The target is a DUF7674 domain-containing protein from Pseudomonadota.

Target sequence: MNQKAHRSQLIAAIKEKFPELRAEINQERGLLLYEVAVLIRFVQAKIDLGDRESVPVAYQLLNEFYMNGNLAVSSIIRDAVAEDLVLTQTKSLDRTWAFSLLPAALKAERKAWFEFMGYKPE

Starting nanobody, numbered sequentially along the chain: QVQLQESGGGLVQAGGSLRLSCAASGYIINYQIRGWYRQAPGKEREFVAAITYYGTGAYADSVKGRFTISRDNAKNTVYLQMNSLKPEDTAVYYCAADNIARRDKDYWGQGTQVTVSS

A model of the two together, with the target as the first chain:
């Protein structure tokens, strides 16, 4: 029997992989969107710092639960990556490497979001 | 710049309904109308409901089953349908737009008063 991953499994996986986030996640307990937002802010900070080790680890965790999570889990991850993650380039900050490393399924969701919104492709 | 306008507040008897609207003018990439907060006199602002662009909603326990958040993306508008209102729902209701990946900017409306009389 193959069940889709529940939100408790997602939150446990985040806490195991990134134990430094436990306290902040616990403050958001019960609100999945904001629990996931803690990881997304962490990923954003690491992207902006050029942390090429942490970002792929976080991306793999996000992709695993996007692909295998139940509707609530996959939808929240899709939405956060597509809507909220900042991967645009500025004169002082090149985020091209972080966009390139985005897993294909999540990159496709983000491209669909940009197209739907009428934003210029990345 | 995103500018947010709330509407739909007012005075209503307990058990009644109201529908709040939050309309945004303008766009900033990666910022979306996220949801609703409320603040009663003498209390801290508290979370009420949130919604993603694709329509995934979340609710505070105190309003589950009574309030429904929704959005009309063509109008860039988010709604809060409030049913079975109670006097303890009396508050100023604020909508917010944010980017959950960033902490440096949140956009808030001016608020709309909801008063539920017994």
């Amino acid at each position: 029997m193959n069940q889709k991953a529940h939100r408790s499994q997602l939150i446990a996986a985040i806490k195991e992989k990134f134990p430094e986030l436990r306290a902040e996640i616990n403050q958001e307990r019960g609100l999945l969107l904001y629990e996931v937002a803690v990881l997304i802010r962490f990923v954003q900070a690491k992207i902006d710092l050029g942390d090429r080790e942490s970002v792929p680890v976080a991306y793999q965790l996000l992709n695993e639960f996007y692909m295998n999570g139940n509707l609530a889990v996959s939808s929240i991850i899709r939405d956060a990556v597509a809507e909220d993650l900042v991967l645009t380039q500025t004169k002082s900050l090149d985020r091209t490497w972080a966009f390139s490393l985005l897993p294909a399924a999540l990159k496709a969701e983000r491209k669909a979001w940009f197209e739907f919104m009428g934003y210029k492709p990345e | 710049q995103v500018q947010l306008q709330e509407s739909g507040g007012g005075l209503v008897q307990a058990g009644g309904s109201l529908r709040l609207s939050c309309a945004a003018s303008g766009y900033i990439i990666n910022y979306q109308i996220r949801g609703w907060y409320r603040q009663a006199p003498g209390k801290e602002r508290e979370f009420v409901a949130a919604i993603t662009y694709y329509g995934t909603g979340a609710y505070a326990d105190s309003v589950k089953g009574r309030f429904t958040i929704s959005r009309d993306n063509a109008k860039n508008t988010v709604y809060l349908q409030m049913n079975s209102l109670k006097p303890e729902d009396t508050a100023v209701y604020y909508c917010a737009a944010d980017n959950i990946a960033r902490r440096d900017k949140d956009y808030w409306g001016q608020g709309t008063q909801v008063t539920v009389s017994s």

Every structure and outcome here is a computational prediction, and none has been confirmed by experiment.

The first variant swaps N to Y at position 30 in CDR1 and N to K at position 99 in CDR3. These asparagines hydrogen-bond to the backbone of target E83 and D84, respectively. Predicted binding is far weaker, with no reliable placement of the nanobody. Longer side chains may not fit so close to the target's backbone.

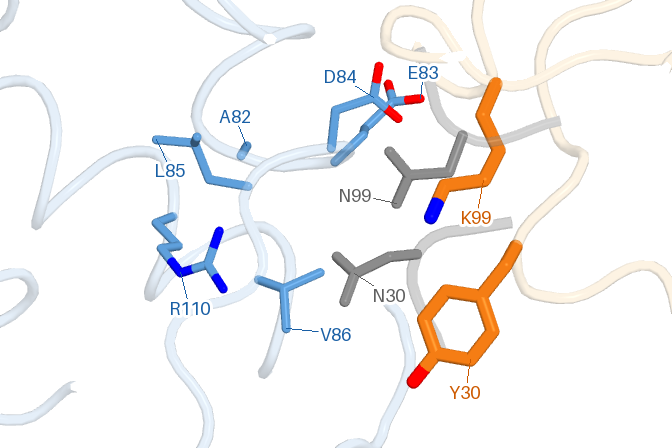
Positions 30 (N to Y) and 99 (N to K) near target E83 and D84, with old side chains gray, new ones orange and target residues blue. These views use one predicted model apiece and draw its polar contacts as dashes; only those that persist from model to model count as bonds in the text.

Next come Y to R at position 27, N to Q at 30 and T to A at 56 in CDR2. Y27 grazes target M117, N30 bonds to E83, and T56 rests against I76. The variant underperforms badly in silico. Its pose is too uncertain to show which swap is responsible.

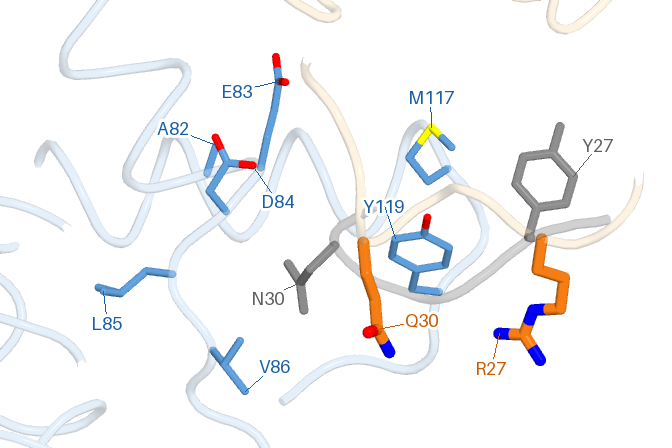
Positions 30 (N to Q) and 27 (Y to R) near target E83 and M117, overlaid on the earlier pose.

Another variant pairs N to R at position 30, the partner of target E83, with A to K at 101, where the alanine lies against target Q44 and D84. This is predicted to diminish binding sharply, and no convincing complex forms. Positive charge looks suitable near these acids, so bulk may be the difficulty.

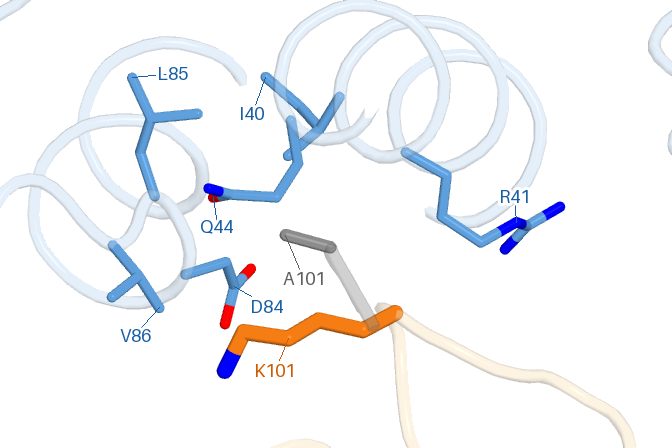
Position 101 (A to K) near target R41, Q44 and D84.

Y to S at position 54 comes with N to R at 99. The CDR2 tyrosine lies across target R78, D79 and W113, while N99 holds the D84 backbone. The variant is predicted to bind much worse and finds no dependable pose. Serine probably covers too little surface, though the arginine could also be responsible.

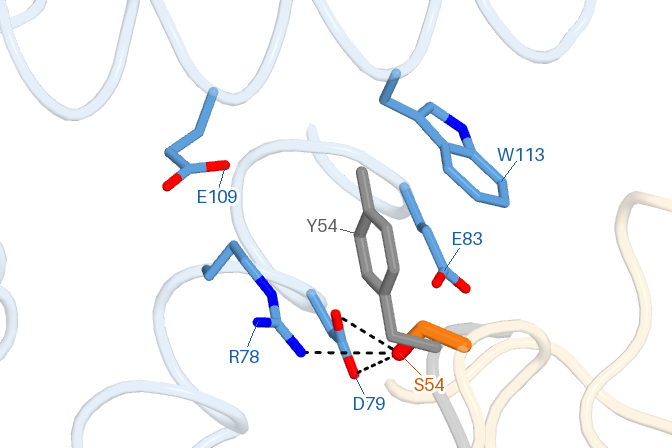
Position 54 (Y to S) near target R78, D79 and W113.

The next swaps are I to A at position 29, which touches target Y119, and T to I at 52 in CDR2, which hydrogen-bonds to target D79. Predicted binding is much weaker, and the docking is unresolved. Isoleucine has no hydroxyl to offer the aspartate, a plausible cost alongside the trimmed side chain at 29.

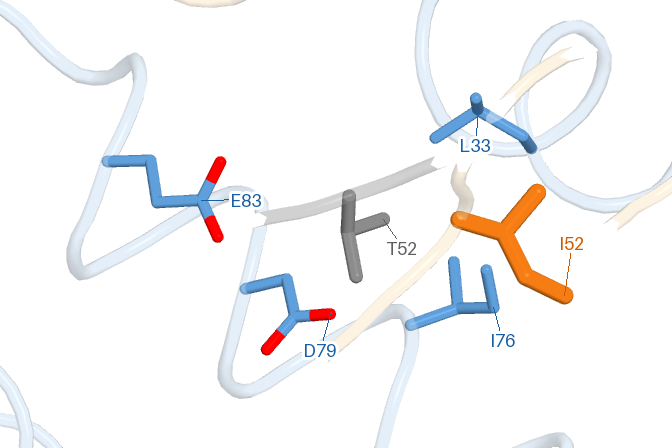
Position 52 (T to I) near target I76 and D79, overlaid on the earlier pose.

Y to R at position 54 is combined with A to E at 58, also in CDR2. Y54 covers target R78, D79 and W113, whereas A58 has no lasting contact. This variant outperforms the start in silico and becomes the best design so far. R54 keeps that packing and gains a salt bridge to target E109, despite the like charge of R78 nearby. E58 pairs with target R7, touches L31 and L32, and hydrogen-bonds to the backbone of L32 and L33. The pose shifts, bringing binder T56 and D98 into hydrogen bonds with target D79 and Y34. Complementary charges probably help, although the two swaps cannot be separated.

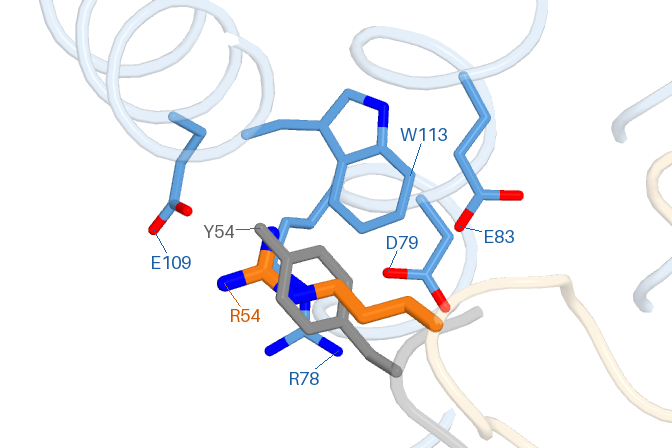
Position 54 (Y to R) near target R78, E109 and W113.

On this new background come Y to R at position 53 and E to V at 58. Y53 lies against target W113 and M117, and E58 holds R7 and the nearby backbone. The pair is expected to reduce affinity. R53 hydrogen-bonds to target Y119 but loses M117, while V58 merely leans on L33 and I76. Losing the glutamate's polar anchoring is a likely cost.

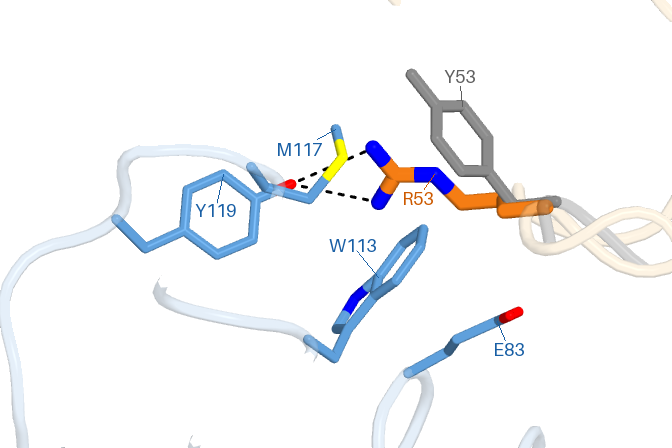
Position 53 (Y to R) near target W113, M117 and Y119.

The following variant swaps T to H at position 52, E to F at 58 and R to L at 103 in CDR3. The old residues engage target D79, R7 and E28, respectively. It is predicted to bind far worse, without a trustworthy pose. Giving up a hydroxyl and the charges behind these salt bridges may remove too much polar support.

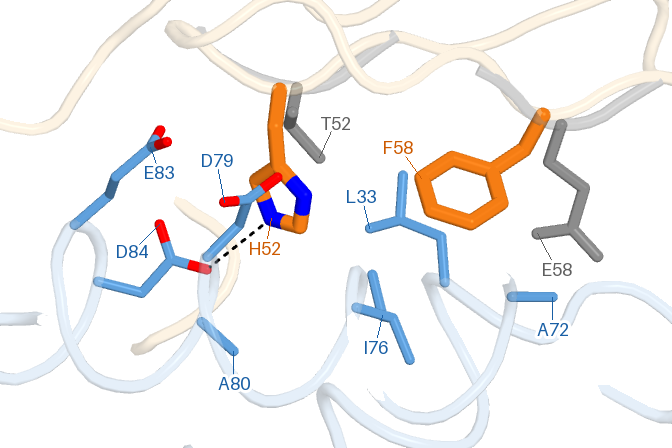
Positions 52 (T to H) and 58 (E to F), with target L33, I76 and D79.

Then come I to V at position 33 in CDR1, R to E at 54 and D to W at 98 in CDR3. I33 has no persistent contact, R54 pairs with target E109, and D98 bonds to target Y34. Predicted binding is drastically weaker, with no settled pose. A glutamate at 54 would face the acids D79 and E109, making repulsion a reasonable suspect.

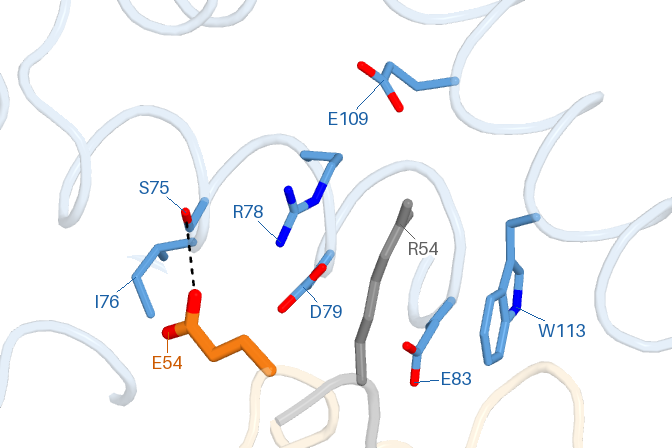
Position 54 (R to E) near target R78, D79 and E109.

T to L at position 52 and R to G at 54 replace the partners of target D79 and E109. The variant underperforms heavily in silico. In a shifted pose, L52 touches target L33, I76 and D79 without hydrogen bonding, and G54 offers only a backbone bond to D79. Binder T56 also loses its bond to that aspartate. Hydrophobic packing seems a poor substitute for this polar network.

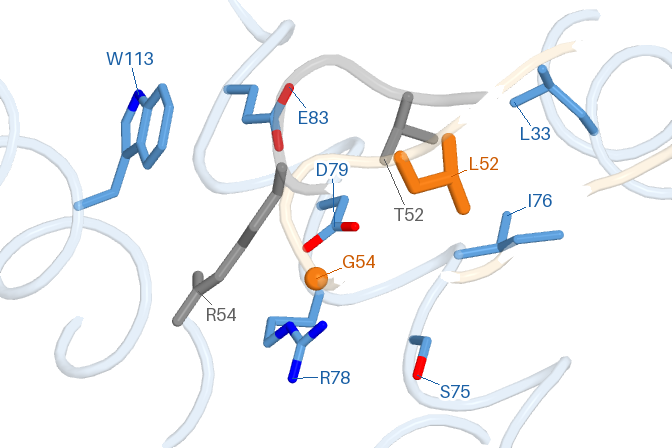
Positions 52 (T to L) and 54 (R to G) near target D79 and W113.

I to V at position 33, which lacks a regular target partner, is now paired with Y to F at 53, which sits against target W113 and M117. Predicted binding is essentially unchanged, and neither swap is kept. F53 preserves that packing and the backbone bond to target E83, suggesting that the ring matters more than its hydroxyl.

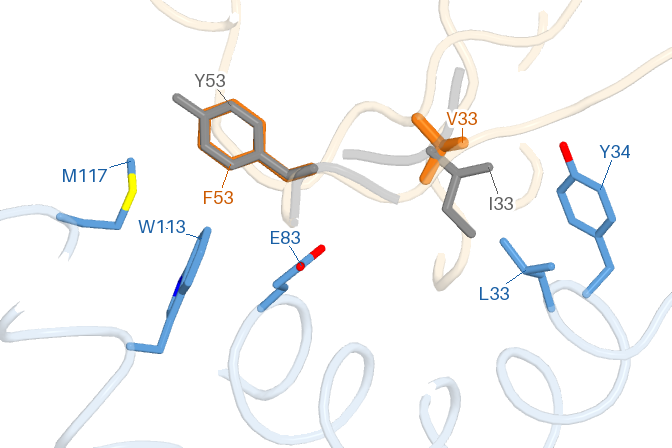
Positions 53 (Y to F) and 33 (I to V), with target L33, W113 and M117.

The next variant has Q to N at position 32 in CDR1, A to N at 50 in CDR2 and A to S at 101. Q32 has no stable contact in this pose, A50 touches target Y34, and A101 brushes R41. It performs about equally in silico and is set aside. N50 adds contact with target L33, but binder D98 loses its bond to Y34, and R103 trades target E28 for E24. Gains and losses may cancel.

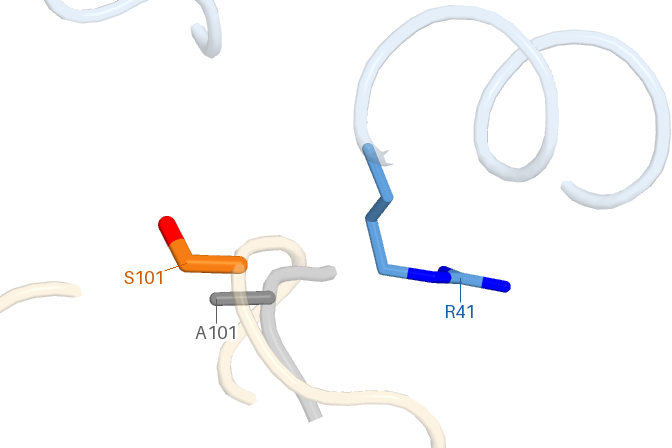
Position 101 (A to S) beside target R41.

Within CDR2, the swaps are I to H at position 51, T to V at 52 and T to S at 56. I51 skims target L33, and both threonines hydrogen-bond to D79. The combination is expected to reduce affinity greatly. The pose moves, V52 rests on target I76, and S56 disengages. Valine is shaped like threonine, so the missing hydroxyl at 52 is a plausible cause, though it is not isolated.

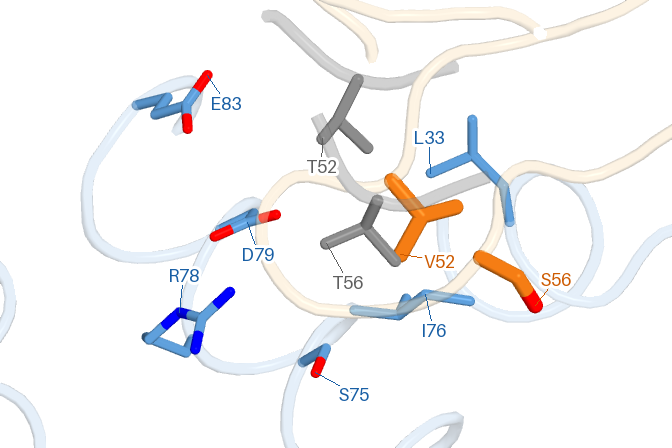
Positions 52 (T to V) and 56 (T to S) near target I76 and D79.

T to N at position 52 and R to D at 54 again alter the residues that hold target D79 and E109. The variant is predicted to bind far worse, and its placement is uncertain. Aspartate may be repelled by those acids, and asparagine may not reproduce threonine's hydrogen-bond geometry.

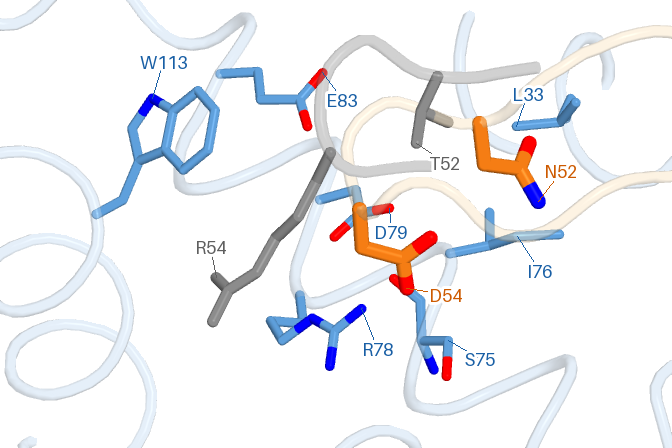
Positions 54 (R to D) and 52 (T to N) near target D79 and E83, overlaid on the earlier pose.

Q to R at position 32 accompanies A to G at 101. The glutamine has no consistent partner, and the alanine only grazes target R41. These swaps are predicted to boost binding, giving a new best design so far. R32 forms a salt bridge with target D84 and hydrogen-bonds to the E83 backbone, while G101 still just brushes R41. Arginine's reach into this acidic patch is the likelier explanation, although glycine may contribute.

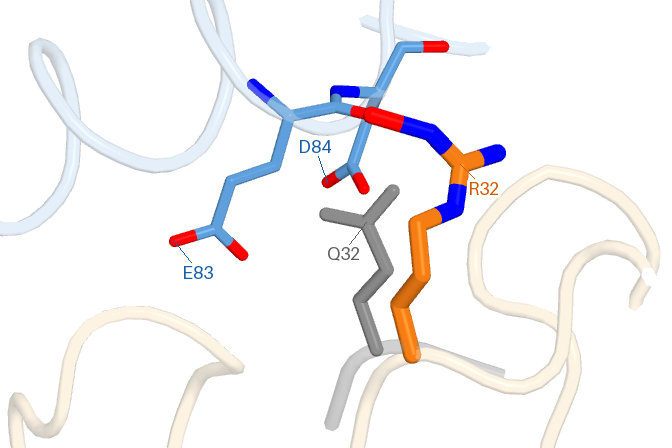
Position 32 (Q to R) near target E83 and D84.

From there, CDR3 receives D to W at position 98 and R to E at 102. D98 hydrogen-bonds to target Y34, and R102 has a marginal contact with R41. Predicted binding is weaker. W98 settles against target Y34 and A37, E102 makes no sustained contact, and binder A50 loses Y34. The new packing may not repay the lost interactions in this setting.

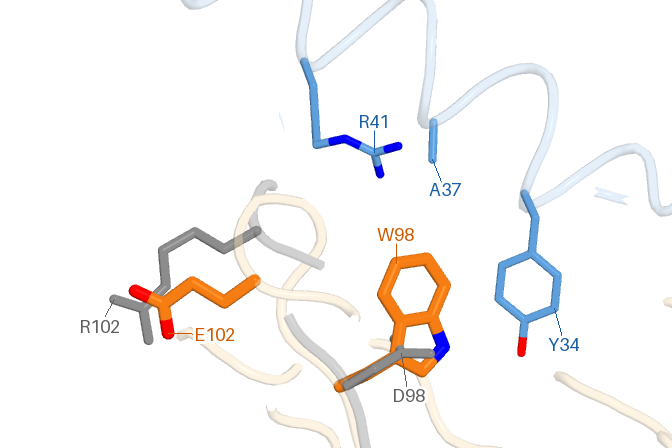
Positions 98 (D to W) and 102 (R to E), with target Y34, A37 and R41.

Again from the best design so far, D to W at position 98 and R to E at 102 are joined by I to V at 33. The old residues meet target Y34, R41 and L33, respectively. This variant outperforms that design in silico, and all three swaps are kept. W98 lies against Y34, and V33 eases away from L33. Binder I100 now reaches L33, T56 touches target S75, and R32 adds a salt bridge to E83, although the backbone bonds from binder Y53 and R54 to E83 disappear. Only V33 distinguishes this variant from the preceding one, so it makes the difference here. Since it brought no gain alongside F53, its benefit seems to depend on context. It may make room for the tryptophan, but the contacts do not establish that.

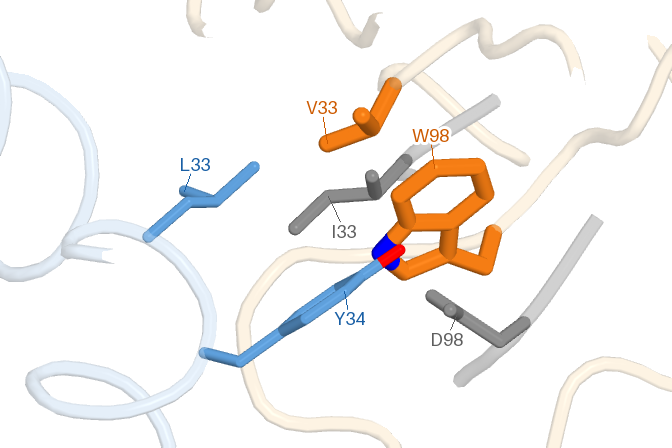
Positions 98 (D to W) and 33 (I to V) near target L33 and Y34.

This variant is the best overall, with a confidently modelled interface, and is predicted to bind far better than the start. It carries R32, V33, R54, E58, W98, G101 and E102.

Final sequence: QVQLQESGGGLVQAGGSLRLSCAASGYIINYRVRGWYRQAPGKEREFVAAITYRGTGEYADSVKGRFTISRDNAKNTVYLQMNSLKPEDTAVYYCAAWNIGERDKDYWGQGTQVTVSS

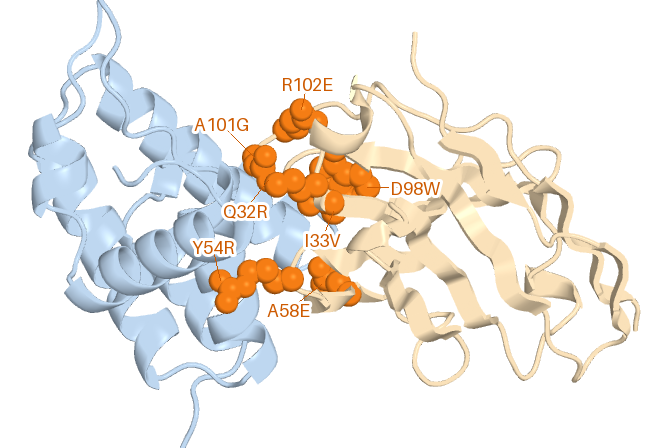
The final complex, with the target pale blue, the binder pale orange and the changed side chains as orange spheres.

The predictions favor a binder that matches this target's charges locally: arginine at 32 for target E83 and D84, arginine at 54 for E109, arginine at 103 for E24, and glutamate at 58 for R7 and the backbone of L32 and L33. Threonines at 52 and 56 supply hydroxyls to target D79. An aromatic ring at 53 covers target W113 and M117, while binder Y37, F47 and W98 gather around target Y34, with the tryptophan favored only alongside V33, R54 and E102. In CDR3, I100 packs between target L33, A80 and D84, and a small residue at 101 sits close to R41.

The predictions disfavor replacing T52, putting an acidic or very small residue at 54, making 58 hydrophobic, and enlarging N30 or N99. Each of these was tried only in combination with other swaps, so they are cautions drawn from recurring patterns.